Minibinder design against a Microlunatus pyridoxamine 5'-phosphate oxidase

The target is a pyridoxamine 5'-phosphate oxidase from Microlunatus, or possibly one domain of it. The binder is a helical miniprotein of 64 residues. No experiment backs the structures or binding outcomes here; all are computed.

Target sequence: MSVVVGSVARMADDATKDPTAEPGHLPDGYNDSGRQESLEWAVVRQRLEQSKHFWFSTADADGAPHARPIWASWVDNTVYADGGVEVTRWGRDLLANPRVQVHLESATEVVIVDGVFSRQTDLTPEAFRRVQASYLSRYADYQPEAADGMFMIKPRTVLAWQQFPADVTRFRFS

Starting binder: MTKDELYRSIVRIFGNGPGGEDVDEKLLVEYWKKNDSVFAAMTDEERAAIVAAAKAEGLELAAQ

Predicted complex (target, then binder):
């Protein structure tokens, strides 16, 4: 009798893993002080969890760029959002070209998510409740009503700093 | 969908913060006419009214 333990365990472990941090690439001479101190992921995660607006930088099939601020959430190392994907340009861009950058508002305390869009999500009922709570914590009287209306962006990397150039940090997701 | 569920869906499309500014309303009407039998059965006047009402509520939510 074979026990199928590995598939369940692998799924749960992958969803909760912190990314690997590394110093960001800088041109020679940019950080001549010799002081380098990577940001902690928890600091960057908190920024993603607390920010009100996410800038989506999308491109159509021809590479034409488009940018809009959108309401979204950071839950389980994933951007979850809803909206009219089929009826907005940012949404039609994502359907045609799923590579997307999502960044926060500050140009001096920077967080940039490089990720991949999917119309289908991996939300469980428990994860969906966390998404709803995230929306309510930042948007008064608003939350997604159904999981099947959501989309997601899975991060490949996050680039961040709060004290350029000394703490430029790249976080890599598996 | 029920009429109420359809209304709530359109509210969310416009109420997703500033992202609703990017809605193509002609495409929205075409999309729901094609994909929802309740919306398809409405008259043009009824569709315009439900979209206008849902848009107004959505924009009010997004204005926070």
């Amino acid at each position: 009798m074979s026990v199928v333990v590995g598939s369940v365990a692998r799924m749960a472990d992958d969803a909760t893993k912190d990314p690997t941090a590394e110093p960001g690439h800088l041109p020679d001479g940019y950080n001549d002080s010799g002081r380098q101190e990577s940001l902690e992921w928890a600091v960057v995660r908190q920024r993603l969890e607390q920010s009100k607006h996410f800038w989506f930088s999308t491109a159509d099939a021809d590479g034409a760029p488009h940018a809009r601020p959108i309401w979204a959430s950071w839950v389980d190392n994933t951007v979850y959002a809803d909206g009219g994907v089929e009826v907005t340009r940012w949404g039609r861009d994502l359907l045609a070209n799923p590579r997307v950058q999502v960044h926060l508002e500050s140009a001096t305390e920077v967080v940039i998510v490089d990720g991949v869009f999917s119309r289908q999500t991996d939300l469980t009922p428990e994860a969906f409740r966390r998404v709803q709570a995230s929306y309510l914590s930042r948007y008064a009287d608003y939350q997604p009503e159904a999981a099947d209306g959501m989309f997601m962006i899975k991060p490949r990397t996050v680039l961040a700093w709060q004290q350029f150039p000394a703490d430029v940090t790249r976080f890599r997701f598996s | 969908m029920t009429k109420d569920e359809l209304y709530r869906s359109i509210v969310r499309i416009f109420g997703n913060g500033p992202g609703g500014e990017d809605v193509d309303e002609k495409l929205l009407v075409e999309y729901w006419k094609k994909n929802d039998s309740v919306f398809a059965a409405m008259t043009d006047e009824e569709r315009a009214a439900i979209v206008a009402a849902a848009k107004a509520e959505g924009l009010e939510l997004a204005a926070q």

The site spans a target strand carrying His66, Arg68 and Pro69, the nearby Trp71, the stretch from Asp82 to Trp90, and a loop containing Tyr142 and Glu145. The binder meets it mainly with helix 1, the following loop and helix 2. Swaps are always in the binder, and residue numbers above 64 always belong to the target. Each variant is built on and compared with the baseline, the best design so far, which is initially the starting binder.

1. p.Arg8Lys/p.Ala62Tyr is predicted to diminish binding. Arg8 in helix 1 forms a salt bridge with target Glu145, whereas lysine only grazes Glu145 and Tyr142. Tyr62 in helix 4 finds target Pro69, but binder Arg12 loses its own bridge to Glu145 and Gly19 its backbone hydrogen bond to Pro69. The new contacts apparently fail to compensate, and the baseline stands.

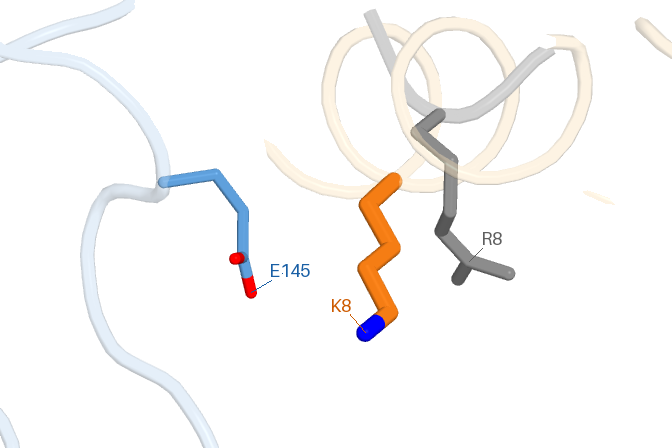
The p.Arg8Lys swap near target Glu145, with the old side chain gray, the new one orange and target residues blue. These views use one predicted model apiece and draw its polar contacts as dashes; the text goes by what most predictions agree on, which may be fewer bonds.

2. p.Gly17Leu/p.Leu28Trp brings a large predicted loss. Loop residue Gly17 lies lightly against target Trp71, and Leu28 in helix 2 rests on Val87. The variant cannot be placed reliably, so its contacts are unknown. Leucine may restrict a turn that needs glycine, or tryptophan may crowd Val87. Neither is kept.

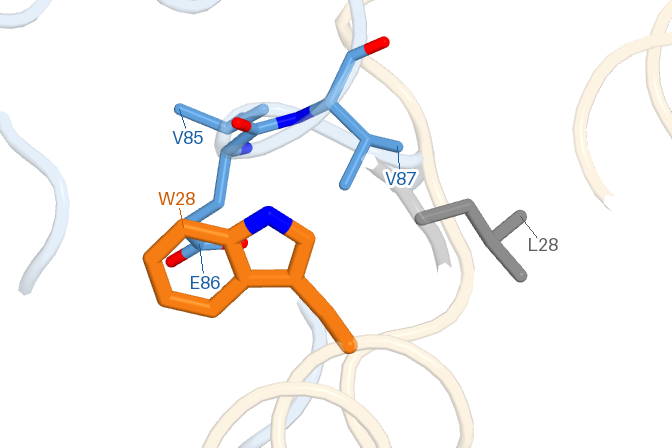
The p.Leu28Trp swap, laid onto the earlier design's pose, with target Val85, Glu86 and Val87.

3. p.Gly19Ala/p.Gln64Met underperforms in silico and is dropped. The backbone of Gly19 hydrogen-bonds to target Pro69 and Trp90, while alanine merely brushes Pro69. At the binder's C-terminus, methionine gives up glutamine's packing against Trp71, Tyr139 and Ala140, along with its hydrogen bond to the Ala140 backbone. Either loss could account for the result.

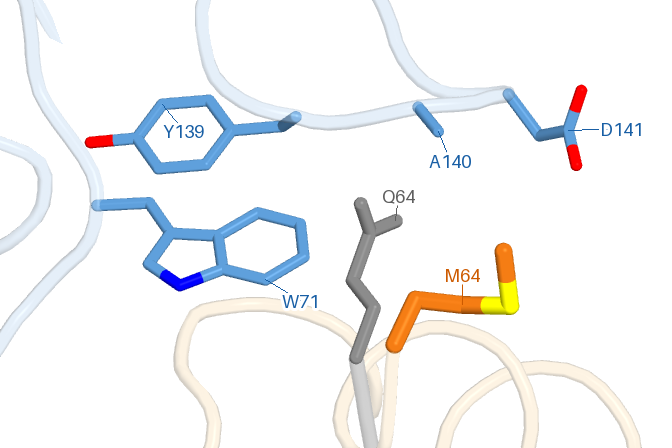
The p.Gln64Met swap with target Trp71, Tyr139, Ala140 and Asp141.

4. p.Gly15Val/p.Asp22Glu is predicted to boost binding. Where Gly15 in helix 1 hardly reaches target Trp71, valine sets a nonpolar side chain against the indole ring. In the loop, Glu22 preserves aspartate's salt bridge to Arg68 and hydrogen bonds to the Arg89 and Trp90 backbone, though not its bond to His66. Binder Asn16 gains packing with Trp90, while Gly19 loses its hydrogen bonds. Covering Trp71 while keeping the acid is a plausible explanation, but neither swap is tested alone. Both enter the baseline.

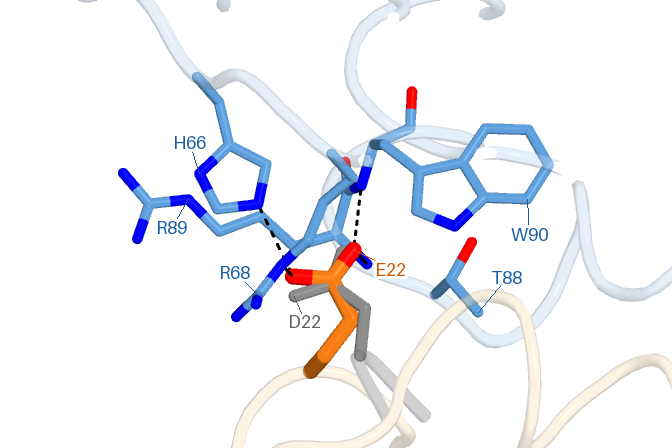
The p.Asp22Glu swap with target His66, Arg68, Thr88, Arg89 and Trp90.

5. For p.Glu5Asn/p.Val15Tyr, the predicted effect is strongly negative. Glu5 in helix 1 lies against target Glu145, so a neutral replacement might have eased repulsion. However, the model finds no trustworthy arrangement for the complex. Tyrosine may be too bulky for valine's place beside Trp71, although the asparagine cannot be cleared of blame. The baseline is unchanged.

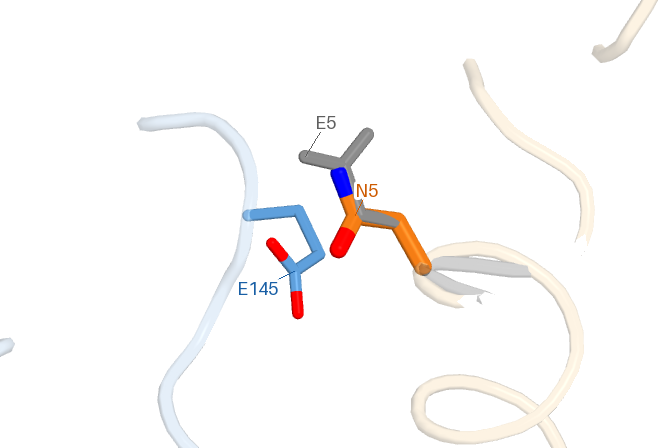
The p.Glu5Asn swap, laid onto the earlier design's pose, with target Glu145.

6. p.Arg8Ile/p.Glu57Leu is expected to hurt considerably. In this baseline, Arg8 lies against target Tyr142 and hydrogen-bonds to the Asp141 backbone, while Glu57 in helix 4 hydrogen-bonds to Tyr142. Neither aliphatic replacement can form such side-chain bonds. Ile8 only skims Glu145 and Leu57 has no lasting contact, which probably loosens the hold on this target loop. Both are discarded.

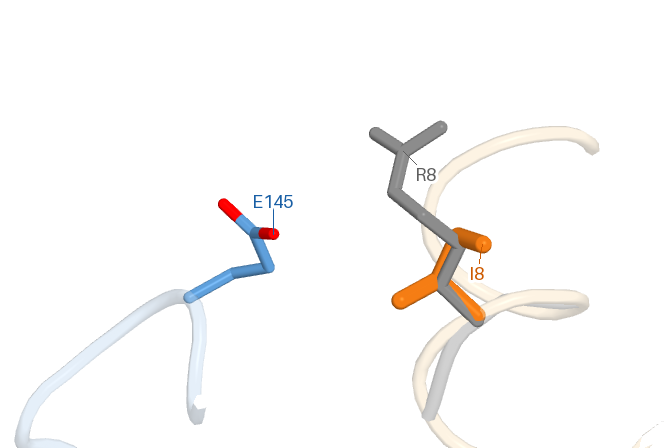
The p.Arg8Ile swap with target Glu145, the old binder laid onto the new pose.

7. p.Val15Ala/p.Leu28Ile underperforms by a wide margin in silico. Ile28 still sits against target Val87, but Ala15 makes only glancing contact with Trp71, and Asn16 loses its packing with Trp90. The smaller side chain at 15 is the likelier cause, though isoleucine's branching could also disturb helix 2. Val15 and Leu28 stay.

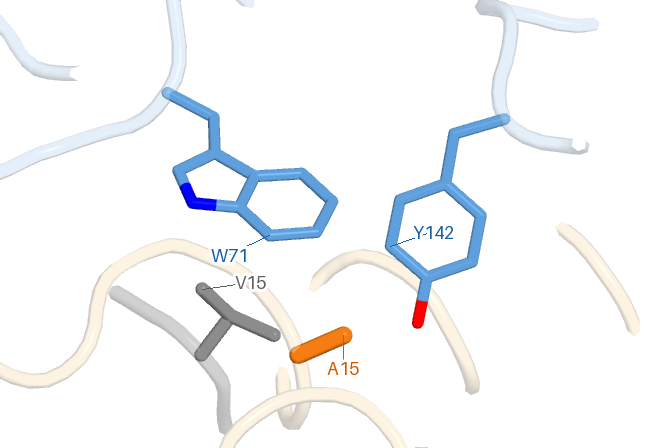
The p.Val15Ala swap with target Trp71 and Tyr142.

8. p.Val11Met/p.Val15Lys gives a predicted loss and is set aside. Lys15 actually adds contacts, lying along target Trp71 and Tyr142 and forming a salt bridge with Asp82. Yet Met11 in helix 1 abandons valine's packing against Tyr142, and Asn16 again loses its packing with Trp90. Those losses, or the cost of partly burying a charge, may outweigh the new bridge.

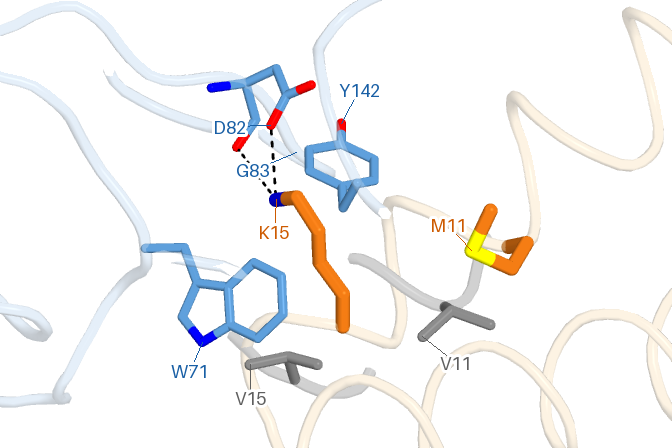
The p.Val15Lys and p.Val11Met swaps with target Trp71, Asp82, Gly83 and Tyr142.

9. p.Glu22Ile/p.Glu57Phe is predicted to diminish binding sharply. Ile22 forfeits the salt bridge with target Arg68 and the bonds to the Arg89 and Trp90 backbone, leaving a faint contact with Thr88. A nonpolar group seems ill suited to a spot lined with positive charge and hydrogen-bond donors. Phe57 also loses the link to Tyr142, so the blame may be shared. Both glutamates remain.

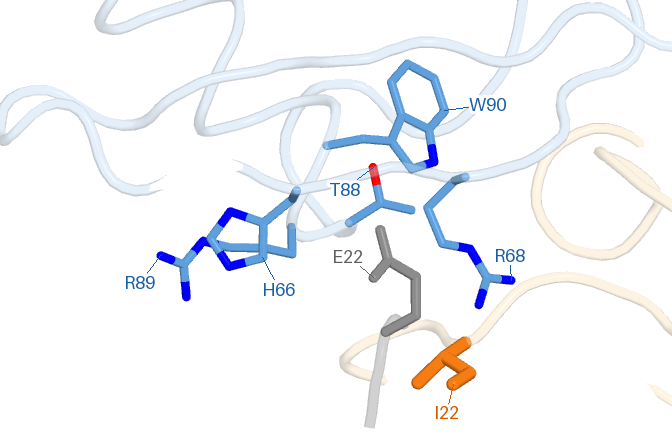
The p.Glu22Ile swap with target His66, Arg68, Thr88, Arg89 and Trp90.

10. p.Glu22Tyr/p.Val23Arg is expected to hurt badly, and no dependable binding mode emerges. Tyrosine removes the charge that pairs with target Arg68. Val23 makes only light contact with Val87 and Thr88, but arginine there adds positive charge to a binder loop that faces target arginines. Lost charge complementarity is a reasonable guess, and neither swap is retained.

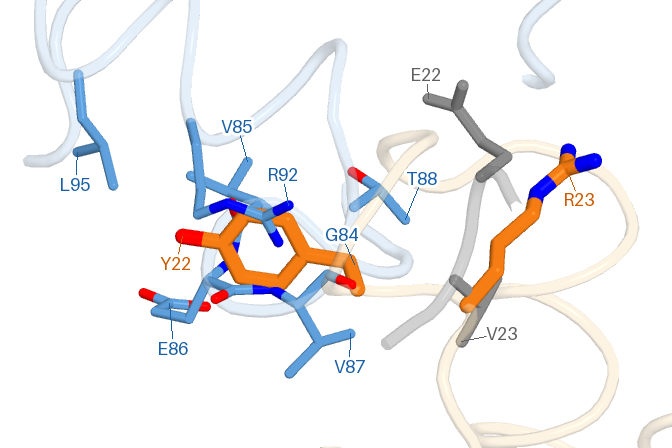
The p.Glu22Tyr and p.Val23Arg swaps, laid onto the earlier design's pose, with target Gly84 through Thr88, Arg92 and Leu95.

11. p.Glu21Asp/p.Trp32Leu delivers a large predicted gain. Neither position 21 in the loop nor 32 in helix 2 has a persistent target contact, either in the baseline or after the swap. What appears is a hydrogen bond from the backbone of binder Pro18 to target Arg68. The contacts do not explain so large an effect, though the swaps may help the loop and helix settle. Both are carried into the new baseline.

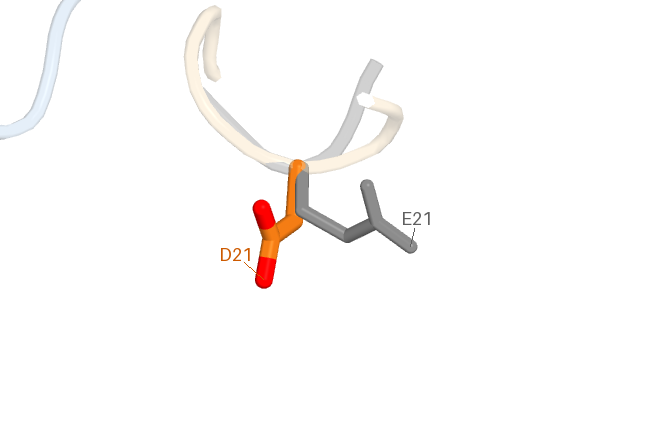
The p.Glu21Asp swap, with no target residue close enough to be drawn.

12. The predicted effect of p.Asn16Asp/p.Tyr31Phe is severely negative, with the binder's placement left uncertain. Asn16 in helix 1 nestles against target Ile70 and Trp90 and hydrogen-bonds to the backbone of Trp71, Asp82 and Gly83. Aspartate lacks the amide's donor group and would put a negative charge near Asp82, a likely penalty. Phe31 also removes the hydroxyl from a helix 2 ring that covers Glu86 and Val87. The baseline holds.

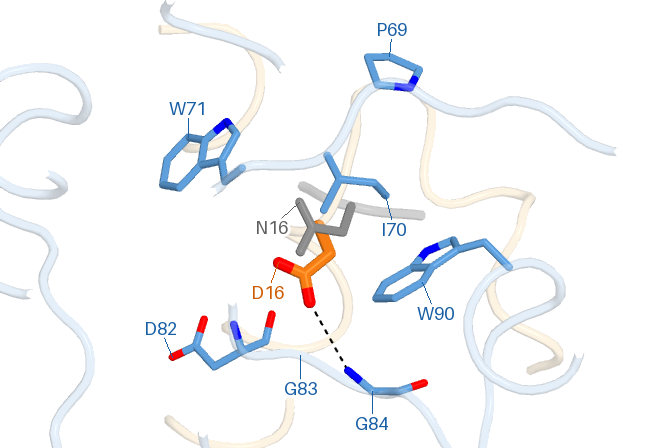
The p.Asn16Asp swap with target Pro69, Ile70, Trp71, Asp82, Gly83, Gly84 and Trp90.

13. p.Met1Glu/p.Glu57Asp falls far short of the baseline in silico and is not adopted. Glu1 loses methionine's marginal contact with target Glu145. Asp57 keeps the charge but not the hydrogen bond to Tyr142, suggesting that reach matters. Binder Arg8 and Val11 also come off Tyr142, and Arg12 loses its bond to the Gln143 backbone.

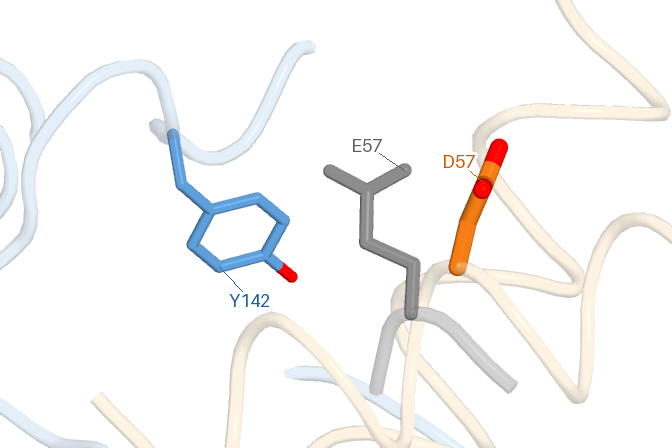
The p.Glu57Asp swap with target Tyr142.

14. p.Arg8His/p.Leu27Tyr produces a steep predicted loss. Tyr27 in helix 2 maintains leucine's contact with target Val87, but the shorter His8 leaves Tyr142 and scarcely meets Glu145. Binder Ile13 also separates from Gly83. The contacts point toward position 8, without excluding strain from the larger ring at 27. Neither swap goes forward.

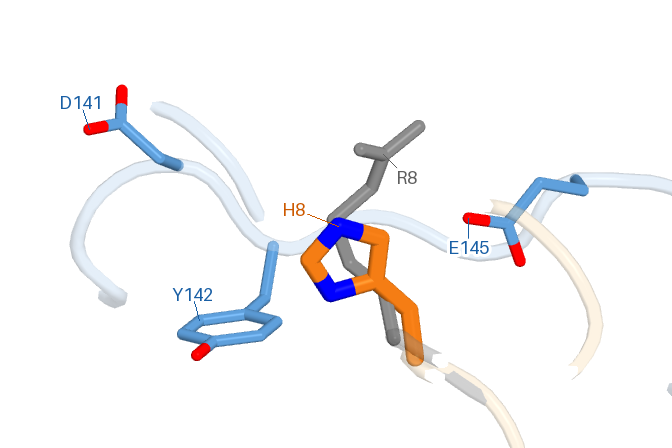
The p.Arg8His swap with target Asp141, Tyr142 and Glu145.

15. p.Tyr31Leu/p.Glu57Tyr is expected to hurt substantially and is left out. Leu31 only brushes target Glu86 and Val87, where the tyrosine ring lies snugly, and Tyr57 fails to replace the hydrogen bond to Tyr142. The binder shifts, and Glu5, Val11 and Arg12 lose contacts along the Tyr142 loop. Weakening separate supports at once may be what lets it move.

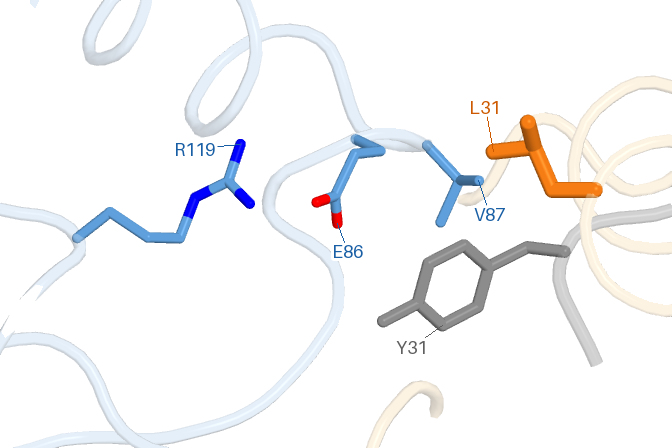
The p.Tyr31Leu swap with target Glu86, Val87 and Arg119.

16. p.Arg8Lys/p.Leu27Phe is predicted to diminish binding greatly. Phe27 stays against target Val87, but Lys8 holds no stable contact in place of arginine's with Tyr142, and the Pro18 bond to Arg68 disappears. Positive charge alone seems insufficient at 8, perhaps because arginine's flat guanidinium group suits the aromatic ring. An aromatic residue at 27 may also contribute. The baseline is retained.

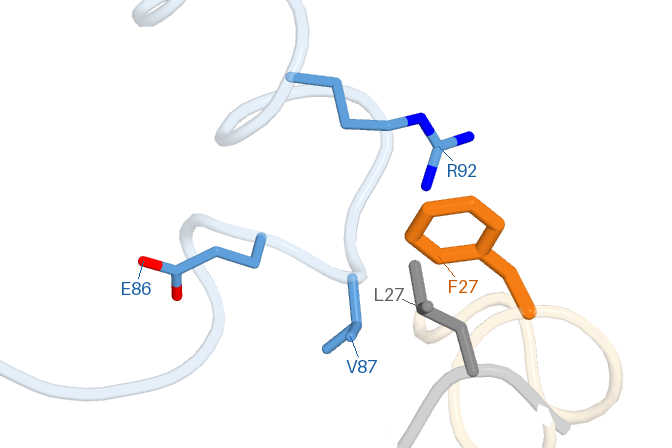
The p.Leu27Phe swap with target Glu86, Val87 and Arg92.

The best design overall is variant 11, which carries p.Gly15Val/p.Glu21Asp/p.Asp22Glu/p.Trp32Leu relative to the start. It far outperforms the starting binder in silico, and its interface is modelled with confidence.

Final binder: MTKDELYRSIVRIFVNGPGGDEVDEKLLVEYLKKNDSVFAAMTDEERAAIVAAAKAEGLELAAQ

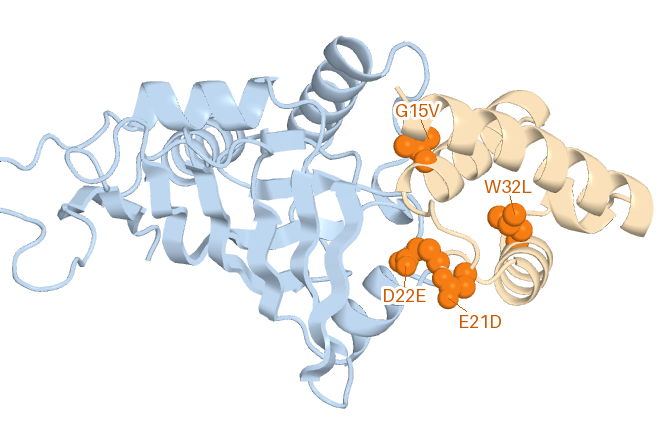
The whole final complex, with the target pale blue, the binder pale orange and side chains that differ from the start as orange spheres.

The predictions favor a binder that surrounds target Tyr142 with Arg8, Val11 and a full-length glutamate at 57, and covers Trp71 with a compact nonpolar residue such as Val15. Arg12, never swapped, bridges Asp82 and Glu145, while the neutral amide of Asn16 bonds to the target backbone. Position 22 appears to need an acid facing Arg68 and the Arg89 and Trp90 backbone; glutamate there also reaches His66 in the final model. Leu27, Leu28 and Tyr31 enclose Val87, and Asp21 with Leu32 is favored as a pair despite making no steady contact. Because every variant pairs swaps, single-position preferences remain inferences. With that caution, the predictions argue against replacing Arg8 or Glu57, even conservatively, or enlarging the glycines at 17 and 19. They also disfavor a very small or bulky residue at 15, an acid at 16, an uncharged residue at 22, and aromatic rings at 27 or 28.